Editing a nanobody against a MIF4G domain-containing protein

The target was a MIF4G domain-containing protein from Owenia fusiformis: MTKGRQFELTLSEIDLESYIPEAQPYILQALEDPKSVGRVILIEVANTIVNRAWEDKGYNGTAAKICSQICEKEFQAEKHDVIPTYAFRNGLIHQLTLLYDDREEMRATNIDYWVSFVQFQAGLFDLVKDSTGSGLTTITNILYDCLEDLAKPPCIHNSKEAVALWTILTSIGYNLSKDSPQRMQKLMVILRESFLSQKTNTKTRDILLNIIELNAGGWKMSSALESYYFNIIAL

The starting binder was a 115-residue nanobody, numbered sequentially: QVQLVESGGGLVQAGGSLRLSCAASGFSSRYYILYWYRQAPGKEREWVAAIVSIDDSTEYADSVKGRFTISRDNAKNTVYLQMNSLKPEDTAVYYCYVRRFREYWGQGTQVTVSA

The two are predicted to dock like this:
Amino acid sequence: MTKGRQFELTLSEIDLESYIPEAQPYILQALEDPKSVGRVILIEVANTIVNRAWEDKGYNGTAAKICSQICEKEFQAEKHDVIPTYAFRNGLIHQLTLLYDDREEMRATNIDYWVSFVQFQAGLFDLVKDSTGSGLTTITNILYDCLEDLAKPPCIHNSKEAVALWTILTSIGYNLSKDSPQRMQKLMVILRESFLSQKTNTKTRDILLNIIELNAGGWKMSSALESYYFNIIAL
Amino acid sequence: QVQLVESGGGLVQAGGSLRLSCAASGFSSRYYILYWYRQAPGKEREWVAAIVSIDDSTEYADSVKGRFTISRDNAKNTVYLQMNSLKPEDTAVYYCYVRRFREYWGQGTQVTVSA
């Protein structure tokens, strides 16, 4: 994997005490030397981190950093193996796939769980890269599927979800467009359809317009434009 | 609605074999990870084996490696646990388990291994 910007994880940031005691030593072991952790335990570590990411909105960024470090260590340990397993990476991808299939139940239980799940995947796209510096294809595809769901009814009619869509795209829209231009074009079609729908309220219409304008302008946010939309969207 | 139903438990002498089945239904997707757990009297549940539906990759607890085999019949949406060379310490209620957004447990099947 090609390393992006280096980040530092501290024990305080990881917040191990919030995990069940049985998981705590394995999370640390996976961060340091994932190959020394058994395959099934790595899958459980991935599941545990992912589950905390969607349950705790404030933690989804930290969860993405932890996953990125484990994936990188795993890749470096296995890249010369005859038959690499990449147990953590594949366990992570499998868990994301399973949760995506359950997204409607997740949303119905608590919209914040669904929003946090999508925000976590945005963090994974940003931090977990292949050898070319691009996001992993499966993670990128699941993220785009989530963004498309946010961009259309019923999600787009909910203010939390519309704001989440705006927040994610203003943060990583440039890189998403560069990585997968055809997927971004499809997303823009969905956004324009929602913008034109008679059911779309004024606040949501303003959010959609901002995103469409940002994409057309190459994802550059001027200070004046930022102030204008922040005042509309934050209220 | 996801449902898991175990079968195939019973009484067997040490050194014998049993095959447990877990019939899974109600999945909207063919992606799942199915686990076998067991719980002996007075003990906590412990993990035994797992299979990933996508590629049938498998993992086993050290206590059962070489003796137990987990497998899947894709056409019947059923997962099996073949238990060979059974020991009295394998006596437990065996559960199949799936976790997606929610946790799903079967009701369990009793396995008793006599000395």

The site lay on target helices, running from Arg39, Val40 and Glu44 past His94 and Leu98 to a patch where acidic Asp101, Asp102 and Glu105 bordered Trp54, Met106 and Tyr113. All structures and outcomes here came from computation, not experiment. Each mutant was built on and compared with the best design so far, called the parent.

The first mutant changed binder Glu59 to His, Phe101 to Glu and Arg102 to Gln. Glu59 in CDR2 and Arg102 in CDR3 had formed salt bridges with target Arg39 and Glu105, respectively. Phe101, also in CDR3, had nestled among target Trp54, Asp102, Glu105, Met106, Thr109 and Tyr113. The predicted binding outlook was strongly negative. No reliable pose emerged, perhaps because both bridges were removed and a carboxylate faced an acidic patch.

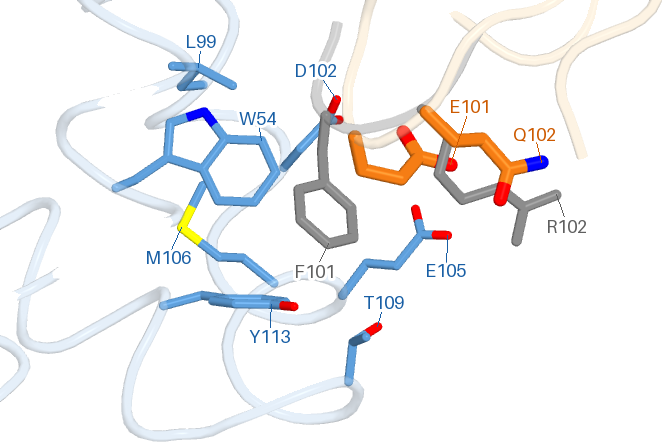
Phe101 to Glu and Arg102 to Gln, old side chains gray and new ones orange, with target residues including Trp54, Asp102 and Glu105 in blue. Only one of the repeated predictions is pictured each time, with dashes for its possible hydrogen bonds; the discussion ignores those that don't recur across predictions.

The next mutant changed only Phe101 to Tyr, adding a hydroxyl to the ring in that pocket. The modeled interaction suffered badly. The binder could not be placed with confidence, suggesting that the pocket lacked room or a polar partner for the hydroxyl.

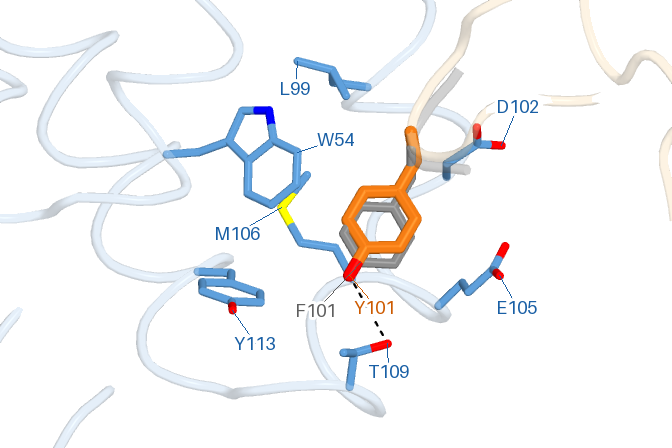
Phe101 to Tyr beside target Trp54, Met106 and Tyr113.

Ser29 to Tyr, Ser57 to Glu and Phe101 to Leu came together. Away from the pocket, Ser29 in CDR1 had hydrogen-bonded to target Asp101, and Ser57 in CDR2 had grazed target Arg39. Against the parent, these edits were predicted to leave a far poorer binder. No dependable structure resulted, and the loss could not be assigned to any one edit.

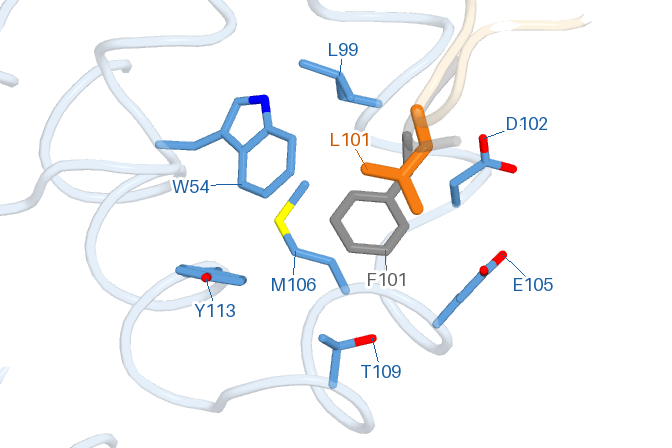
Phe101 to Leu beside target Trp54, Thr109 and Tyr113.

In CDR1, Ser28 to Thr, Arg30 to Ser and Tyr31 to Phe followed. Ser28 had brushed target Asp101, Arg30 had no consistent partner, and Tyr31 had rested on target Thr97 and Leu98. The modeled complex suggested tighter binding, and this mutant became the parent. Thr28 still only brushed Asp101, while Ser30 and Phe31 made no lasting contact, so the contacts did not explain the gain.

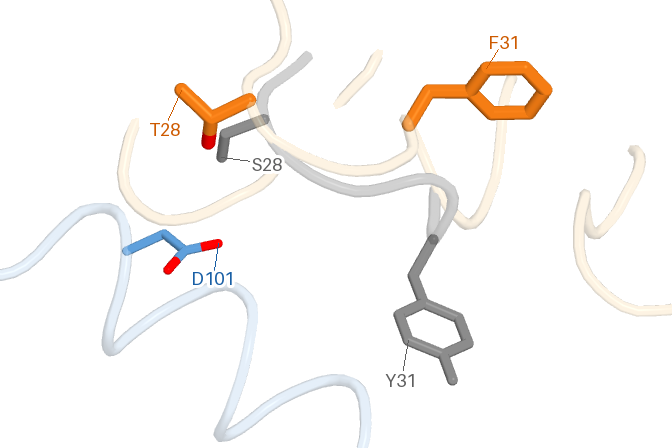
Tyr31 to Phe and Ser28 to Thr with target Asp101.

The next mutant combined Ser29 to His, Arg100 to Asn and Phe101 to Tyr. In the new parent, Ser29 skimmed target Leu98 and Phe101 filled its pocket. Arg100 in CDR3 formed salt bridges with target Asp101 and Asp102 and hydrogen-bonded to the Leu98 backbone. With these edits, the modeled binder appeared to bind much less tightly. Its placement was uncertain. Tyr101 had already fared badly alone, and losing the arginine's charge may have added to the cost.

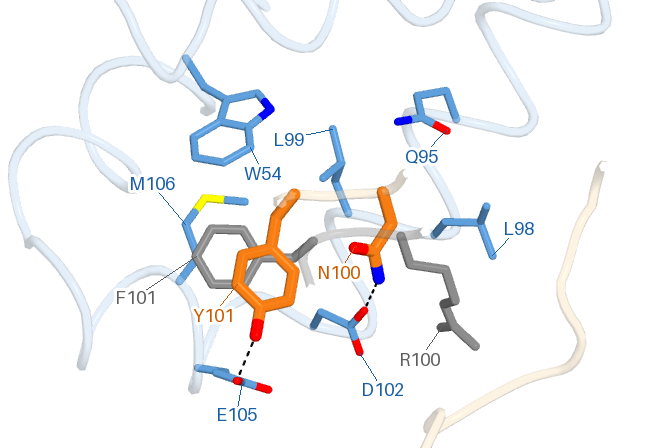
Phe101 to Tyr and Arg100 to Asn near target Trp54, Leu98 and Asp102.

Ile33 to Phe, Asp55 to Thr and Tyr104 to Thr altered all three binder loops. Ile33 had leaned on target Ile43, Asp55 had paired with target Arg39, and Tyr104 had just reached target Glu105. When introduced, the edits severely impaired predicted binding. No clear pose was found; crowding by the larger ring and loss of the salt bridge were both plausible causes.

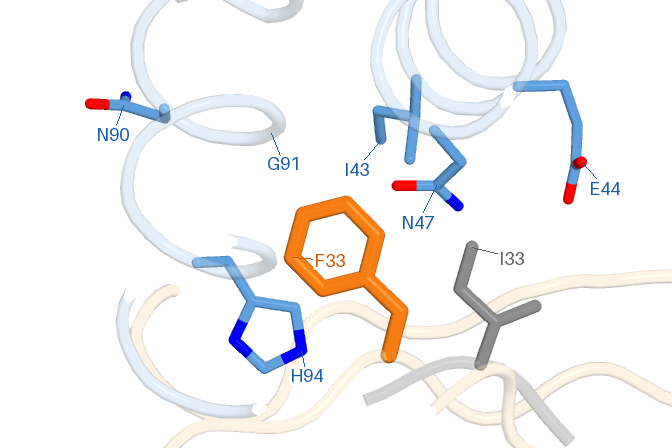
Ile33 to Phe near target Ile43, Glu44 and His94.

Within CDR3, Arg99 to Lys, Arg100 to Gln and Phe101 to Tyr were combined. Arg99 had lightly touched target Asn51, Trp54 and Glu55, while Arg100 held the aspartates and Phe101 the pocket. The computed outlook for binding was sharply negative. The binder adopted a different pose, with Lys99 on target Ile20, Gln100 hydrogen-bonded to target Asn51, and Tyr101 against target Tyr19 and Arg52, bonding to Glu55. The loop had probably lost its original anchors.

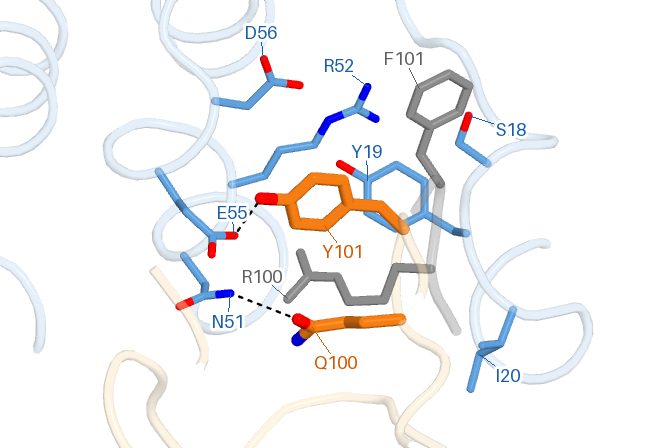
Phe101 to Tyr and Arg100 to Gln near target Tyr19, Asn51 and Glu55.

Another mutant carried Thr28 to His, Tyr35 to Lys and Arg99 to Gly. Tyr35 in CDR1 had lain against target Glu44 and hydrogen-bonded to it, whereas Thr28 and Arg99 made only glancing contacts. The predicted interaction suffered greatly, and no trustworthy complex resulted. Lysine may have been a poor substitute for the ring despite its complementary charge, or glycine may have made CDR3 too flexible.

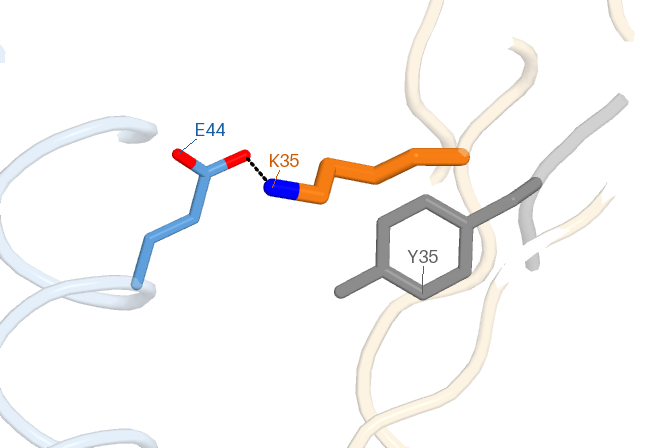
Tyr35 to Lys beside target Glu44.

Arg100 to Tyr was then tried alone, at the position that engaged target Leu98, Asp101 and Asp102. Against the parent, it was predicted to leave a much weaker binder. The pose was unresolved, plausibly because a neutral ring could not replace salt bridges to the aspartates.

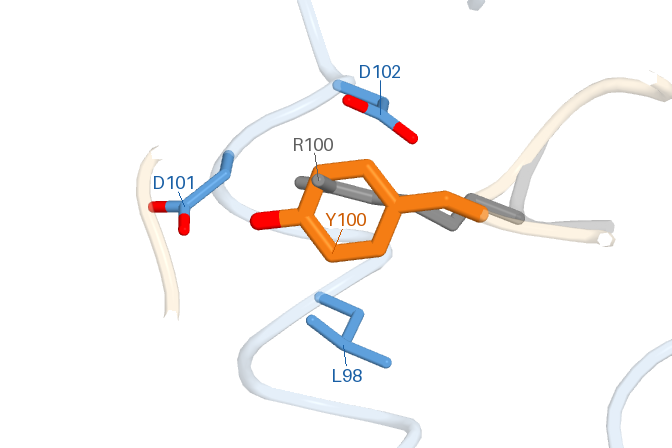
Arg100 to Tyr with target Leu98, Asp101 and Asp102.

Val52 to Glu, Arg100 to Lys and Arg102 to Leu came next. Val52 in CDR2 had sat against target Val40 and Ile43, Arg100 had held the aspartates, and Arg102 had paired with target Glu105 and hydrogen-bonded to Thr109. The model suggested far looser binding and gave no convincing placement. Keeping a positive charge at position 100 did not rescue this combination, which may have buried an acid on a nonpolar surface while also removing a salt bridge.

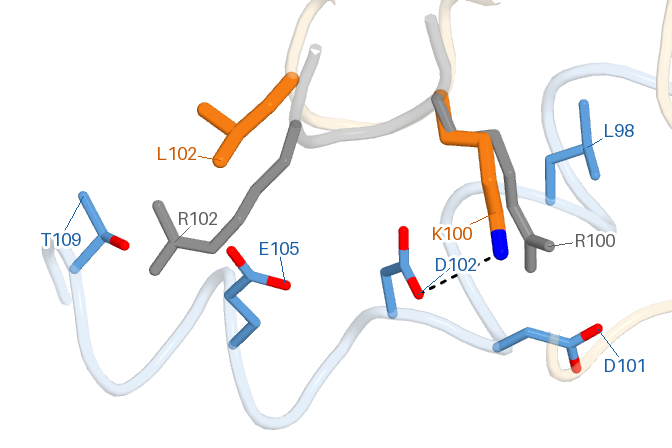
Arg100 to Lys and Arg102 to Leu near target Asp102, Glu105 and Thr109.

Phe101 to Leu, now on its own, put an aliphatic side chain in the pocket by target Trp54. With this edit, the modeled binder appeared to bind less tightly. Leu101 still met target Trp54, Asp102, Glu105 and Met106 but no longer Thr109 or Tyr113, and binder Arg100 lost its bridge to target Asp101. New contacts elsewhere, including a bridge from binder Arg99 to target Glu55, did not compensate. Leucine seemed too small to fill the pocket.

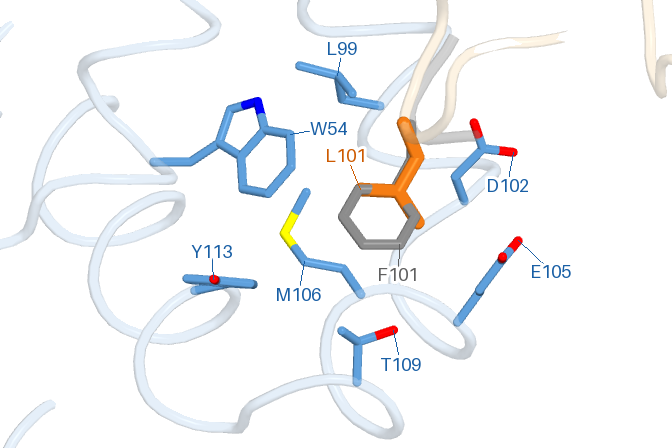
Phe101 to Leu among target Trp54, Met106, Thr109 and Tyr113.

Tyr32 to Asn changed a CDR1 residue whose ring had rested on target Ile43, His94 and Leu98. When introduced, it greatly improved predicted binding, and this mutant became the parent. Asn32 stayed against His94 and hydrogen-bonded to target Asn47, Gln95 and the Gly91 backbone. Binder Ile33, Ser53 and Ile54 gained contacts with target Glu44, His94 and Asn90, respectively, although Ser57 lost a hydrogen bond to target Arg39 and Arg100 its bridge to target Asp101. The small amide probably satisfied polar groups that the ring had not, and let the loops settle closer.

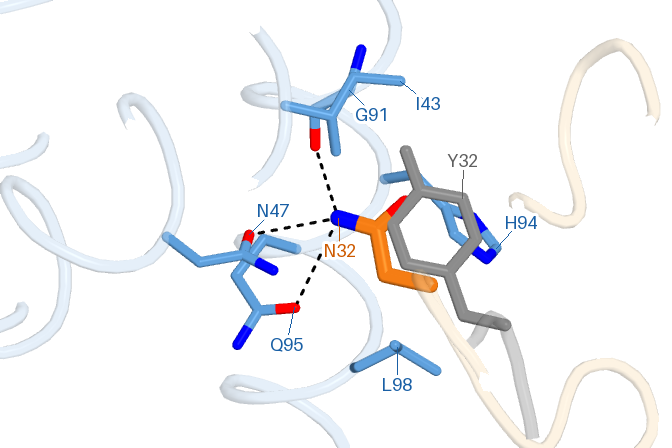
Tyr32 to Asn with target Asn47, Gly91, His94 and Gln95.

Ser57 to Thr added a methyl group to a CDR2 residue lying against target Arg39. The predicted binding outlook was about neutral, and the parent was kept. Thr57 made the same contact, suggesting that the methyl found little to do.

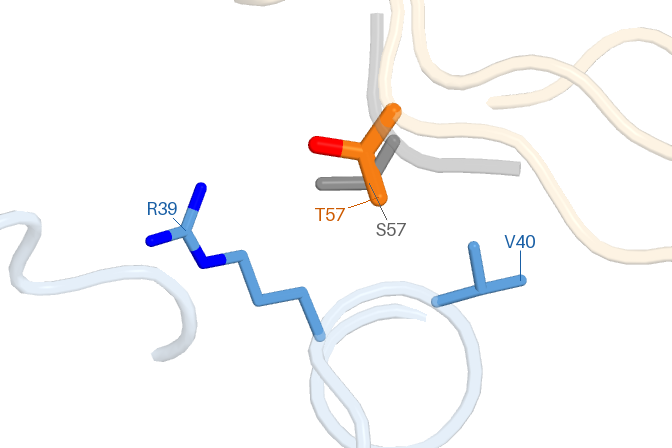
Ser57 to Thr near target Arg39 and Val40.

Glu59 to Ser shortened a CDR2 side chain that in this parent touched target Val40. The modeled interaction was essentially unaffected, and the edit was not carried forward. Ser59 also touched Val40. Glu59 no longer had its starting salt bridge to target Arg39, which may explain why its charge was dispensable.

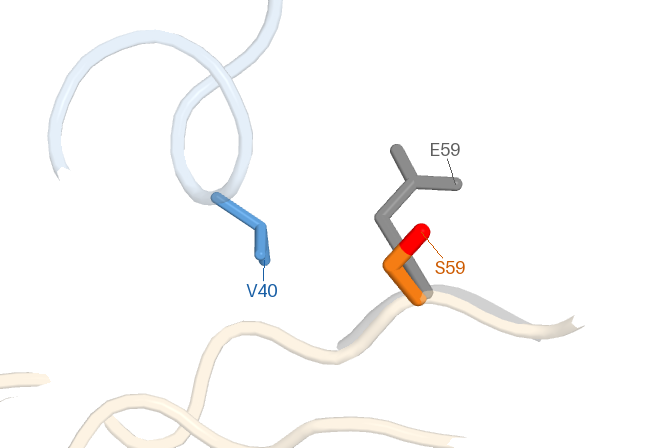
Glu59 to Ser beside target Val40.

The best design carried Ser28 to Thr, Arg30 to Ser, Tyr31 to Phe and Tyr32 to Asn, and was predicted to bind far better than the start, with a confidently modeled interface: QVQLVESGGGLVQAGGSLRLSCAASGFTSSFNILYWYRQAPGKEREWVAAIVSIDDSTEYADSVKGRFTISRDNAKNTVYLQMNSLKPEDTAVYYCYVRRFREYWGQGTQVTVSA

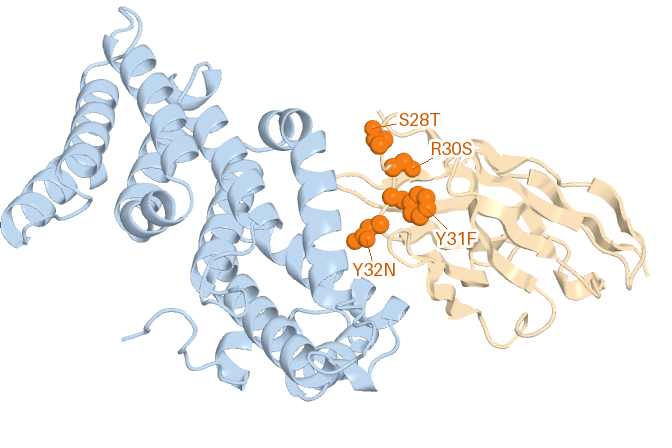
The final complex, target pale blue and binder pale orange, with side chains that differ from the start as orange spheres.

Overall, the predictions favored phenylalanine at binder position 101 for the pocket by target Trp54 and Tyr113, arginine at 100 for target Asp102, and asparagine at 32 for the polar groups of target Asn47, Gly91 and Gln95. They also favored keeping Arg102, Tyr35 and Asp55 opposite target Glu105, Glu44 and Arg39, respectively, and nonpolar Ile33 and Val52 against target Ile43, though these were only edited in combinations. Binder positions 57 and 59 tolerated threonine and serine. The changes to avoid, in these models, were a smaller or more polar side chain at 101 and a neutral ring in place of Arg100.